Client: The target is single-stranded DNA-binding protein.

Target sequence: MAINVITVSGNLGKDCEQRWTPAGKAVASFSLPVKQGYGEHEKTSWVICKMFGAKAEKLPEHLKKGMKVTVTGEFIMEEWTGQDGNKRSAPVIIVNQLDFSNNQAGSQKPQTQQAPARNEPPMDFDYDVPF

Starting minibinder: MSEEDIRDMALYALEEIREKVERGEGSPAEVFRRFLREEGLSEEDAQRLVKHNERLAELYAEIRAAS

Folding the sequences together gives this model.
Amino acid sequence: MAINVITVSGNLGKDCEQRWTPAGKAVASFSLPVKQGYGEHEKTSWVICKMFGAKAEKLPEHLKKGMKVTVTGEFIMEEWTGQDGNKRSAPVIIVNQLDFSNNQAGSQKPQTQQAPARNEPPMDFDYDVPF
Amino acid sequence: MSEEDIRDMALYALEEIREKVERGEGSPAEVFRRFLREEGLSEEDAQRLVKHNERLAELYAEIRAAS
Repeated sequence: MAINVITVSGNLGKDCEQRWTPAGKAVASFSLPVKQGYGEHEKTSWVICKMFGAKAEKLPEHLKKGMKVTVTGEFIMEEWTGQDGNKRSAPVIIVNQLDFSNNQAGSQKPQTQQAPARNEPPMDFDYDVPF
Repeated sequence: MSEEDIRDMALYALEEIREKVERGEGSPAEVFRRFLREEGLSEEDAQRLVKHNERLAELYAEIRAAS
């Protein structure tokens, strides 16, 4: 039994992409800049986050450029053969759980009576959340 | 399927294999055989998938040898 858990946060640099398998299962991906250090010594590492199944079906419409997300999953180095025959690799997180802010802080509330935007988790997602 | 689709499918297959083998749900080749059946890939796409990833190519050869 090996431990492989990575948890990172970052802001999406592009909208999440969604694709479908022949059996109709969703696959989604996005790149996440993970920062380390502070000030002028801050460094950014780009990782690819991949989702499969139900998460990949519903989440991409909510995962837009600039949104802050936190992912927990398994770290791997994806390996494949490119069209030119060269072997390639990239750092990937296989997402187990994802949390994103309904980051409406930049949106100003209307002057009228307002029920706050709900702060509860999205209910129509098929998350495996043990709350 | 596009090249990105084939790449994502390969990753999906490898992760299914790893998880199910760890649970004792079969050998790597047996799990991959089930994956191919359940996804219903065309023969052309199945060949592209195994050409794309060496580990899957090895497992596919095991499946063929056992047939």

Consultant: All the structures and binding changes discussed here are computed predictions, not measurements.

Client: The first trial is R7Y, in the binder's first helix. Arg7 lies against the target's Glu78 and Trp80 and forms a salt bridge with Glu78. What does tyrosine do?

Consultant: It is predicted to impair binding, so the starting design stays as the reference. The mutant has no reliable placement on the target. A rigid ring may be a poor substitute for a flexible, charged chain, but there are no dependable contacts to confirm that.

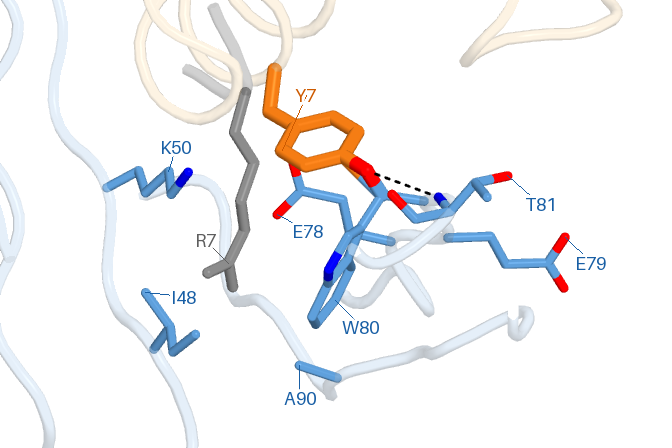
R7Y near target Glu78 and Trp80, with the old side chain gray, the new one orange and target residues blue. Only one of the repeated predictions is pictured each time, with dashes for its possible hydrogen bonds; the text follows the consensus of the predictions, so the two can differ.

Client: What about R7M, replacing that same arginine beside Glu78 and Trp80?

Consultant: Methionine is predicted to be tolerated, without displacing the reference. It gives up the salt bridge but still rests against both target residues. This suggests that a long, flexible chain can do much of arginine's job here, although a new salt bridge from binder Glu16 to target Lys25 may compensate too.

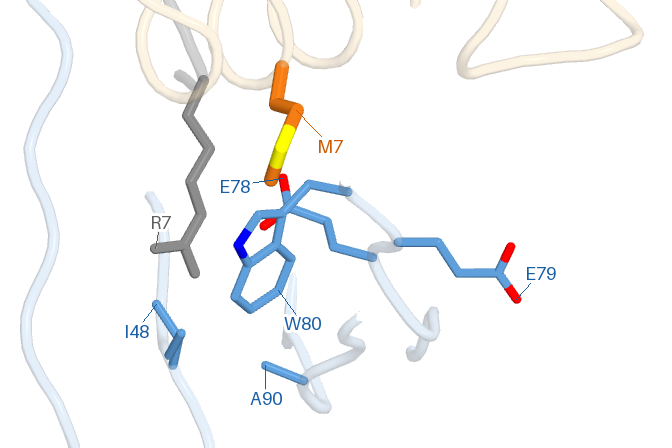
R7M with target Glu78, Glu79 and Trp80.

Client: Tyr12, also in the first helix, sits against the target's Thr21, Lys25 and Phe52. How does Y12W fare?

Consultant: Predicted binding is essentially unchanged, and Tyr12 stays. Tryptophan touches the same residues, so this patch seems to accept either aromatic side chain, with no evident reward for the larger one.

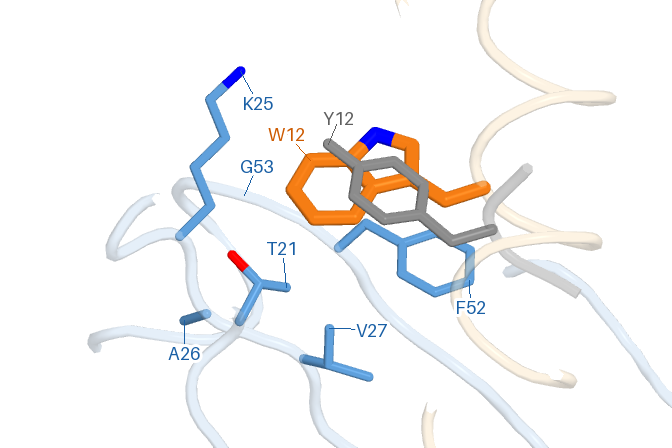
Y12W among target Thr21, Lys25, Val27 and Phe52.

Client: And M9F? Met9, a turn earlier, contacts the target's Thr21 and the loop residue Pro22.

Consultant: That mutation is predicted to be neutral and is not kept. Phenylalanine covers the same spot. Either hydrophobic side chain can apparently supply the nonpolar surface that a proline ring and a threonine methyl group favor.

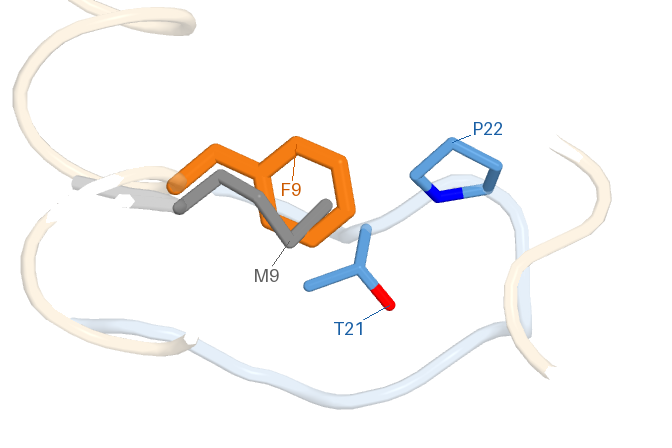
M9F beside target Thr21 and Pro22.

Client: In the second helix, Glu38 only grazes the target's Ala23. What happens with E38D?

Consultant: There is no appreciable predicted change, so the reference stands. Aspartate also just brushes Ala23. Shortening a side chain at the rim while preserving its charge probably disturbs very little.

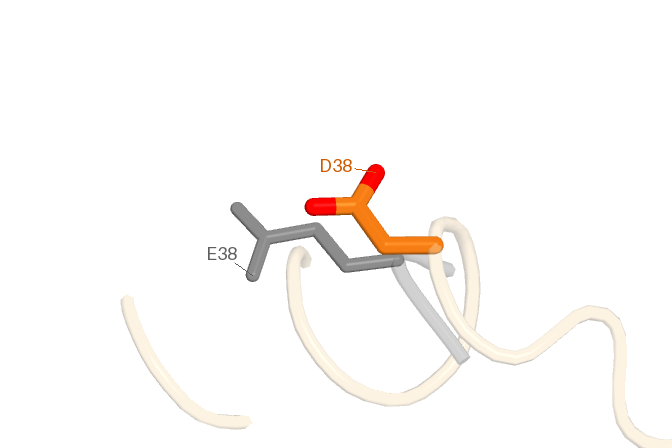
E38D, with no target residue near enough to be drawn.

Client: E4R reverses a charge near the start of the first helix. Glu4 rests on the target's Arg19 and forms a salt bridge with it, but is also close to the negative Glu17. What is the result?

Consultant: A large predicted gain, and this becomes the reference. Arg4 pairs with Glu17 and still lies against Arg19, despite their matching charges. Binder Asp5 and Asp8 already pair with Arg19, so engaging Glu17 may be worth more than offering Arg19 another acid. Elsewhere, binder Tyr12 gains a hydrogen bond to the backbone of target Gly53, and binder Glu39 a salt bridge to target Lys25, while binder Glu54 loses its pairing with target Lys87. The benefit may therefore extend beyond the mutated site.

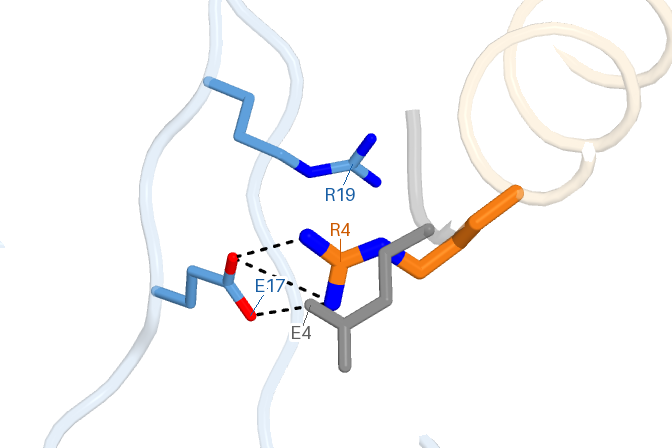
E4R with target Glu17 and Arg19.

Client: With Arg4 in place, His52 in the binder's third helix makes only glancing contact with the target's Glu79 and Trp80. What does H52Y do?

Consultant: It is predicted to strengthen binding and is carried forward. Tyr52 settles against Trp80, and binder Leu11 picks up contact with target Ile76. The larger aromatic side chain likely covers the tryptophan better than histidine does.

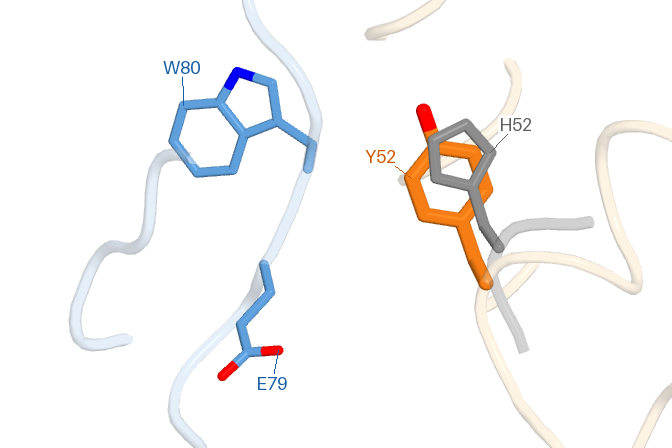
H52Y next to target Glu79 and Trp80.

Client: How does R7Y behave in this reference? Arg7 still contacts Trp80 and pairs with Glu78, and it sits near the target's positive Lys50.

Consultant: The predicted loss is large, and Arg7 stays. Once again the binder has no trustworthy position on the target. Any relief from removing a positive charge near Lys50 seems outweighed by giving up arginine's fit.

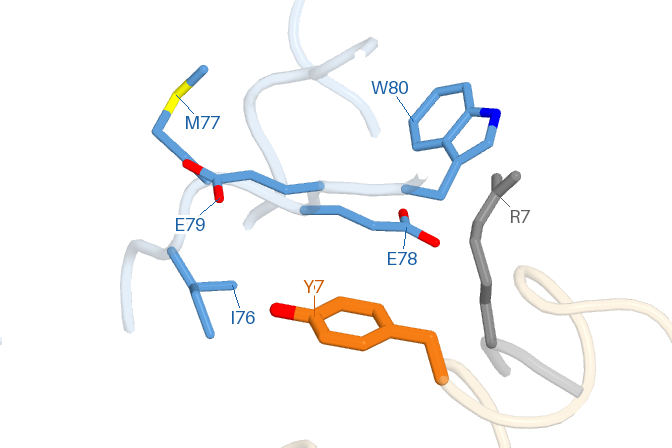
R7Y by the target stretch from Ile76 to Trp80.

Client: Leu14, in the first helix, has no consistent contact with the target. What about L14R?

Consultant: This mutation is predicted to improve binding, so it joins Arg4 and Tyr52 in the reference. Arg14 forms a salt bridge with target Glu74. Binder Glu15 gains contact with target Ile94, while Leu11 lets go of Ile76. Arginine's reach probably turns an idle position into a useful one, and its charge may offset the repulsion between Glu15 and Glu74.

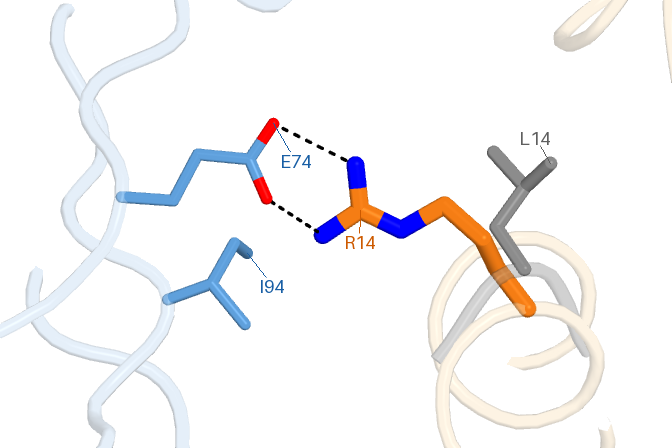
L14R near target Glu74 and Ile94.

Client: Arg7 now pairs with the target's Asp126 as well as Glu78, and still lies against Trp80. What does R7Y do in this setting?

Consultant: It is predicted to be severely damaging and is discarded. Tyr7 touches Glu78, but the salt bridges are gone, and neither it nor binder Tyr52 contacts Trp80. The ring seems unable to reproduce arginine's fit, and may also unsettle the neighboring aromatic contact.

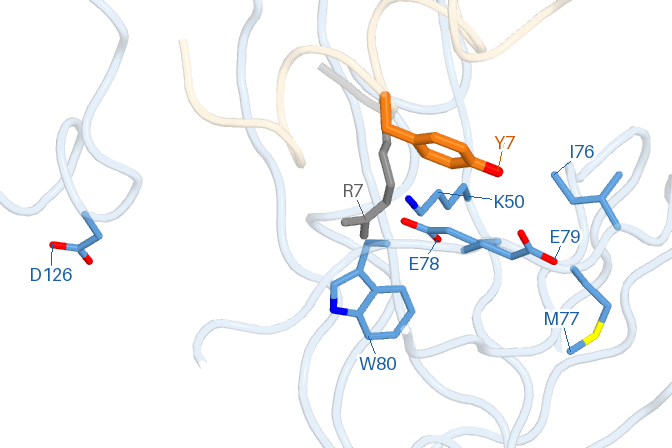
R7Y with target Lys50, Glu78, Trp80 and Asp126.

Client: Glu15, in the first helix, touches the target's Phe52 and Ile94 and sits close to the like-charged Glu74. How does E15M turn out?

Consultant: It gives a predicted loss, so Glu15 remains. Methionine removes the repulsion and keeps Ile94, but no longer touches Phe52, and binder Leu11 shifts from Ile94 to Ile76. That rearrangement may cost more than the charge relief is worth. Hydrophobic neighbors do not guarantee that a hydrophobic replacement fits better.

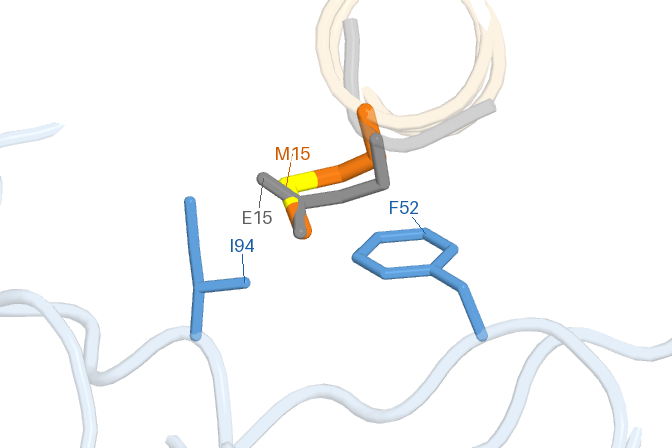
E15M beside target Phe52 and Ile94.

Client: Ser2 lies in the loop at the binder's N-terminus, without any lasting target contact. What about S2M?

Consultant: Methionine is predicted to weaken binding sharply, and the reference is unchanged. No convincing bound arrangement emerges, and the contacts do not explain why. Serine often caps the start of a helix, so losing that role is one possibility.

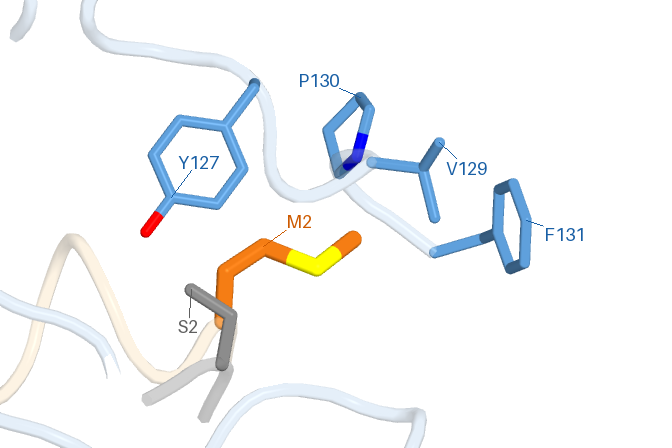
S2M with target Tyr127, Val129, Pro130 and Phe131.

Client: Glu39, in the second helix, hydrogen bonds to the target's Thr21 and the backbone of Ala23, rests against Ala23, and forms a salt bridge with Lys25. What does E39N do?

Consultant: It is predicted to impair binding and is set aside. Asn39 retains only the hydrogen bond to Thr21. Binder Met9 also loses target Pro22, and Tyr52 loses Trp80. A shorter, neutral side chain probably lacks the reach and charge to hold this target loop as glutamate does.

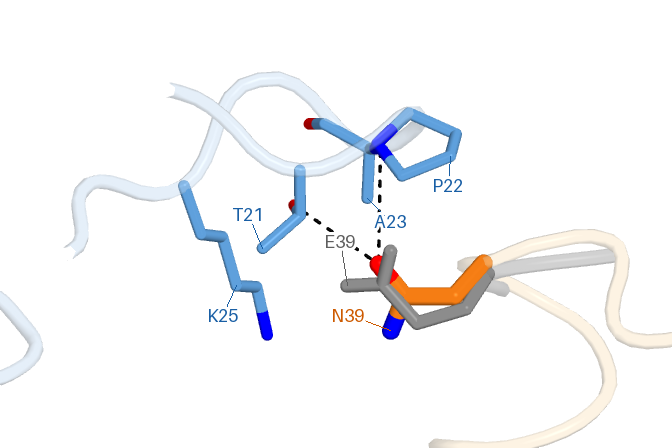
E39N by target Thr21, Pro22, Ala23 and Lys25.

Client: Glu16, in the first helix, also forms a salt bridge with target Lys25. What is the effect of E16D?

Consultant: The mutation is predicted to be tolerated, with no advantage, so Glu16 stays. Asp16 makes no persistent target contact, and binder Lys20 now lies near Lys25. This salt bridge appears dispensable, perhaps because other binder acids, including Glu39, serve the same lysine.

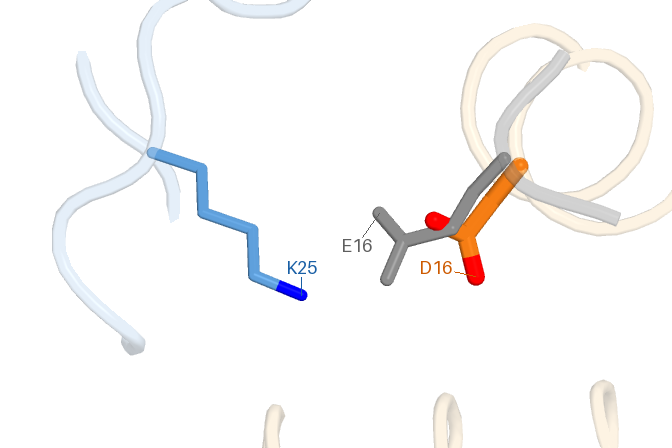
E16D with target Lys25.

Client: What about R7Q, replacing the arginine that contacts Trp80 and pairs with Glu78 and Asp126?

Consultant: A large predicted loss leaves the reference as it is. Gln7 hydrogen bonds to the backbone of target Glu79 and touches Tyr127, but keeps neither the salt bridges nor the Trp80 contact. Binder Met9 and Tyr12 also lose target Thr21. Since uncharged methionine is tolerated in the starting design, charge is unlikely to be the whole explanation. The feature shared by arginine and methionine, and missing with glutamine and tyrosine, is steady contact with Trp80.

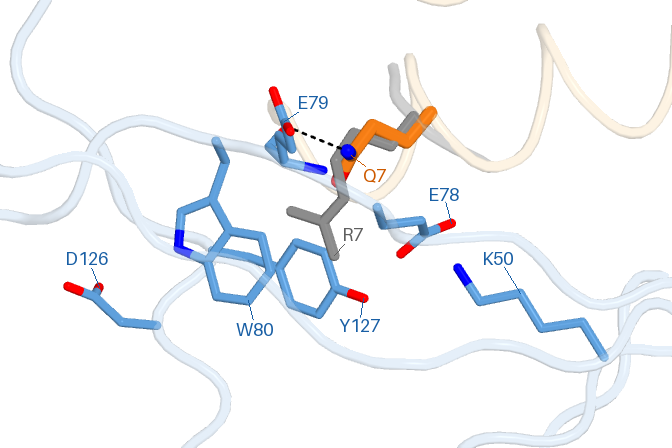
R7Q among target Glu78, Glu79, Trp80, Asp126 and Tyr127.

Client: R14G removes the side chain that pairs with target Glu74. How does that compare?

Consultant: Glycine is predicted to weaken binding, so Arg14 is retained. Gly14 has no stable contact with the target. Glycine can also loosen a helix, but helix-friendly leucine falls short of arginine too, which points to the salt bridge as the useful feature.

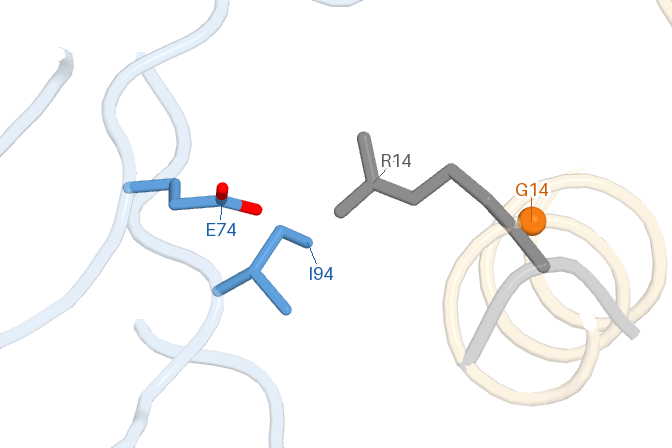
R14G near target Glu74 and Ile94.

Client: Asp5, in the first helix, forms a salt bridge with target Arg19. What happens with D5E?

Consultant: Predicted binding stays about level, and Asp5 is kept. Glu5 only skims Arg19. This particular pairing seems to matter little, possibly because binder Asp8 also engages that arginine.

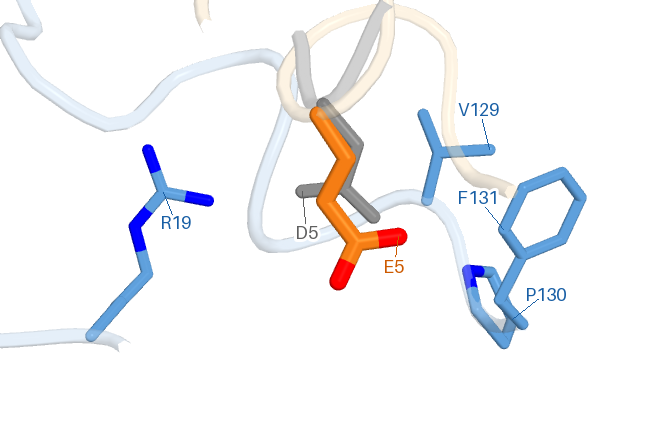
D5E with target Arg19, Val129, Pro130 and Phe131.

Client: Which design comes out best overall?

Consultant: The one carrying E4R, H52Y and L14R. It shows a large predicted gain over the start, and its interface is modelled with confidence.

Final sequence: MSERDIRDMALYAREEIREKVERGEGSPAEVFRRFLREEGLSEEDAQRLVKYNERLAELYAEIRAAS

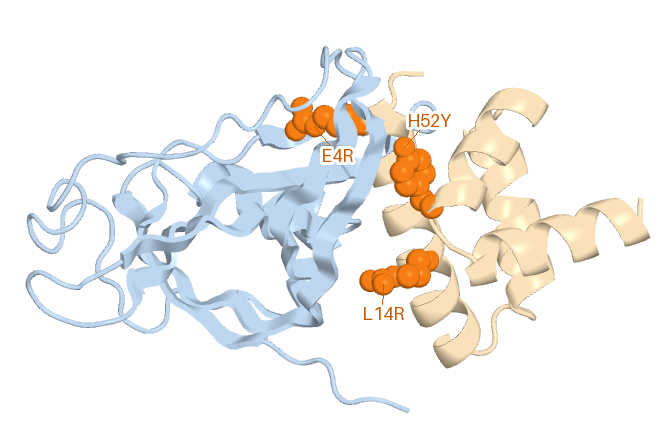
The final complex, with the target pale blue, the binder pale orange and side chains that differ from the start as orange spheres.

Client: So what does this target want from a binder?

Consultant: The predictions favor a first helix laid across the target's strands, with a nonpolar middle and well-placed charges around it. In the middle, binder Met9, Leu11 and Tyr12 cover the target's Thr21, Pro22, Phe52 and Ile94. Phenylalanine at 9 and tryptophan at 12 are acceptable but add nothing evident. Around them, arginine is favored at 4, facing target Glu17, and at 14, facing Glu74. Asp8 pairs with target Arg19 and Lys50, though no trial tests it.

Target Trp80 appears to want a long, flexible side chain at binder position 7 and a tyrosine at 52. Arginine suits position 7 and also pairs with Glu78 and Asp126; methionine is tried only in the starting design. Glutamate is favored at 39, where it reaches the target's Thr21, Ala23 and Lys25, and at 15, against Phe52 and Ile94. The acids at 5, 16 and 38 tolerate a change in length.

The predictions argue against tyrosine or glutamine at 7, leucine or glycine at 14, asparagine at 39, and methionine at 15 or at 2, even though Ser2 makes no steady contact with the target.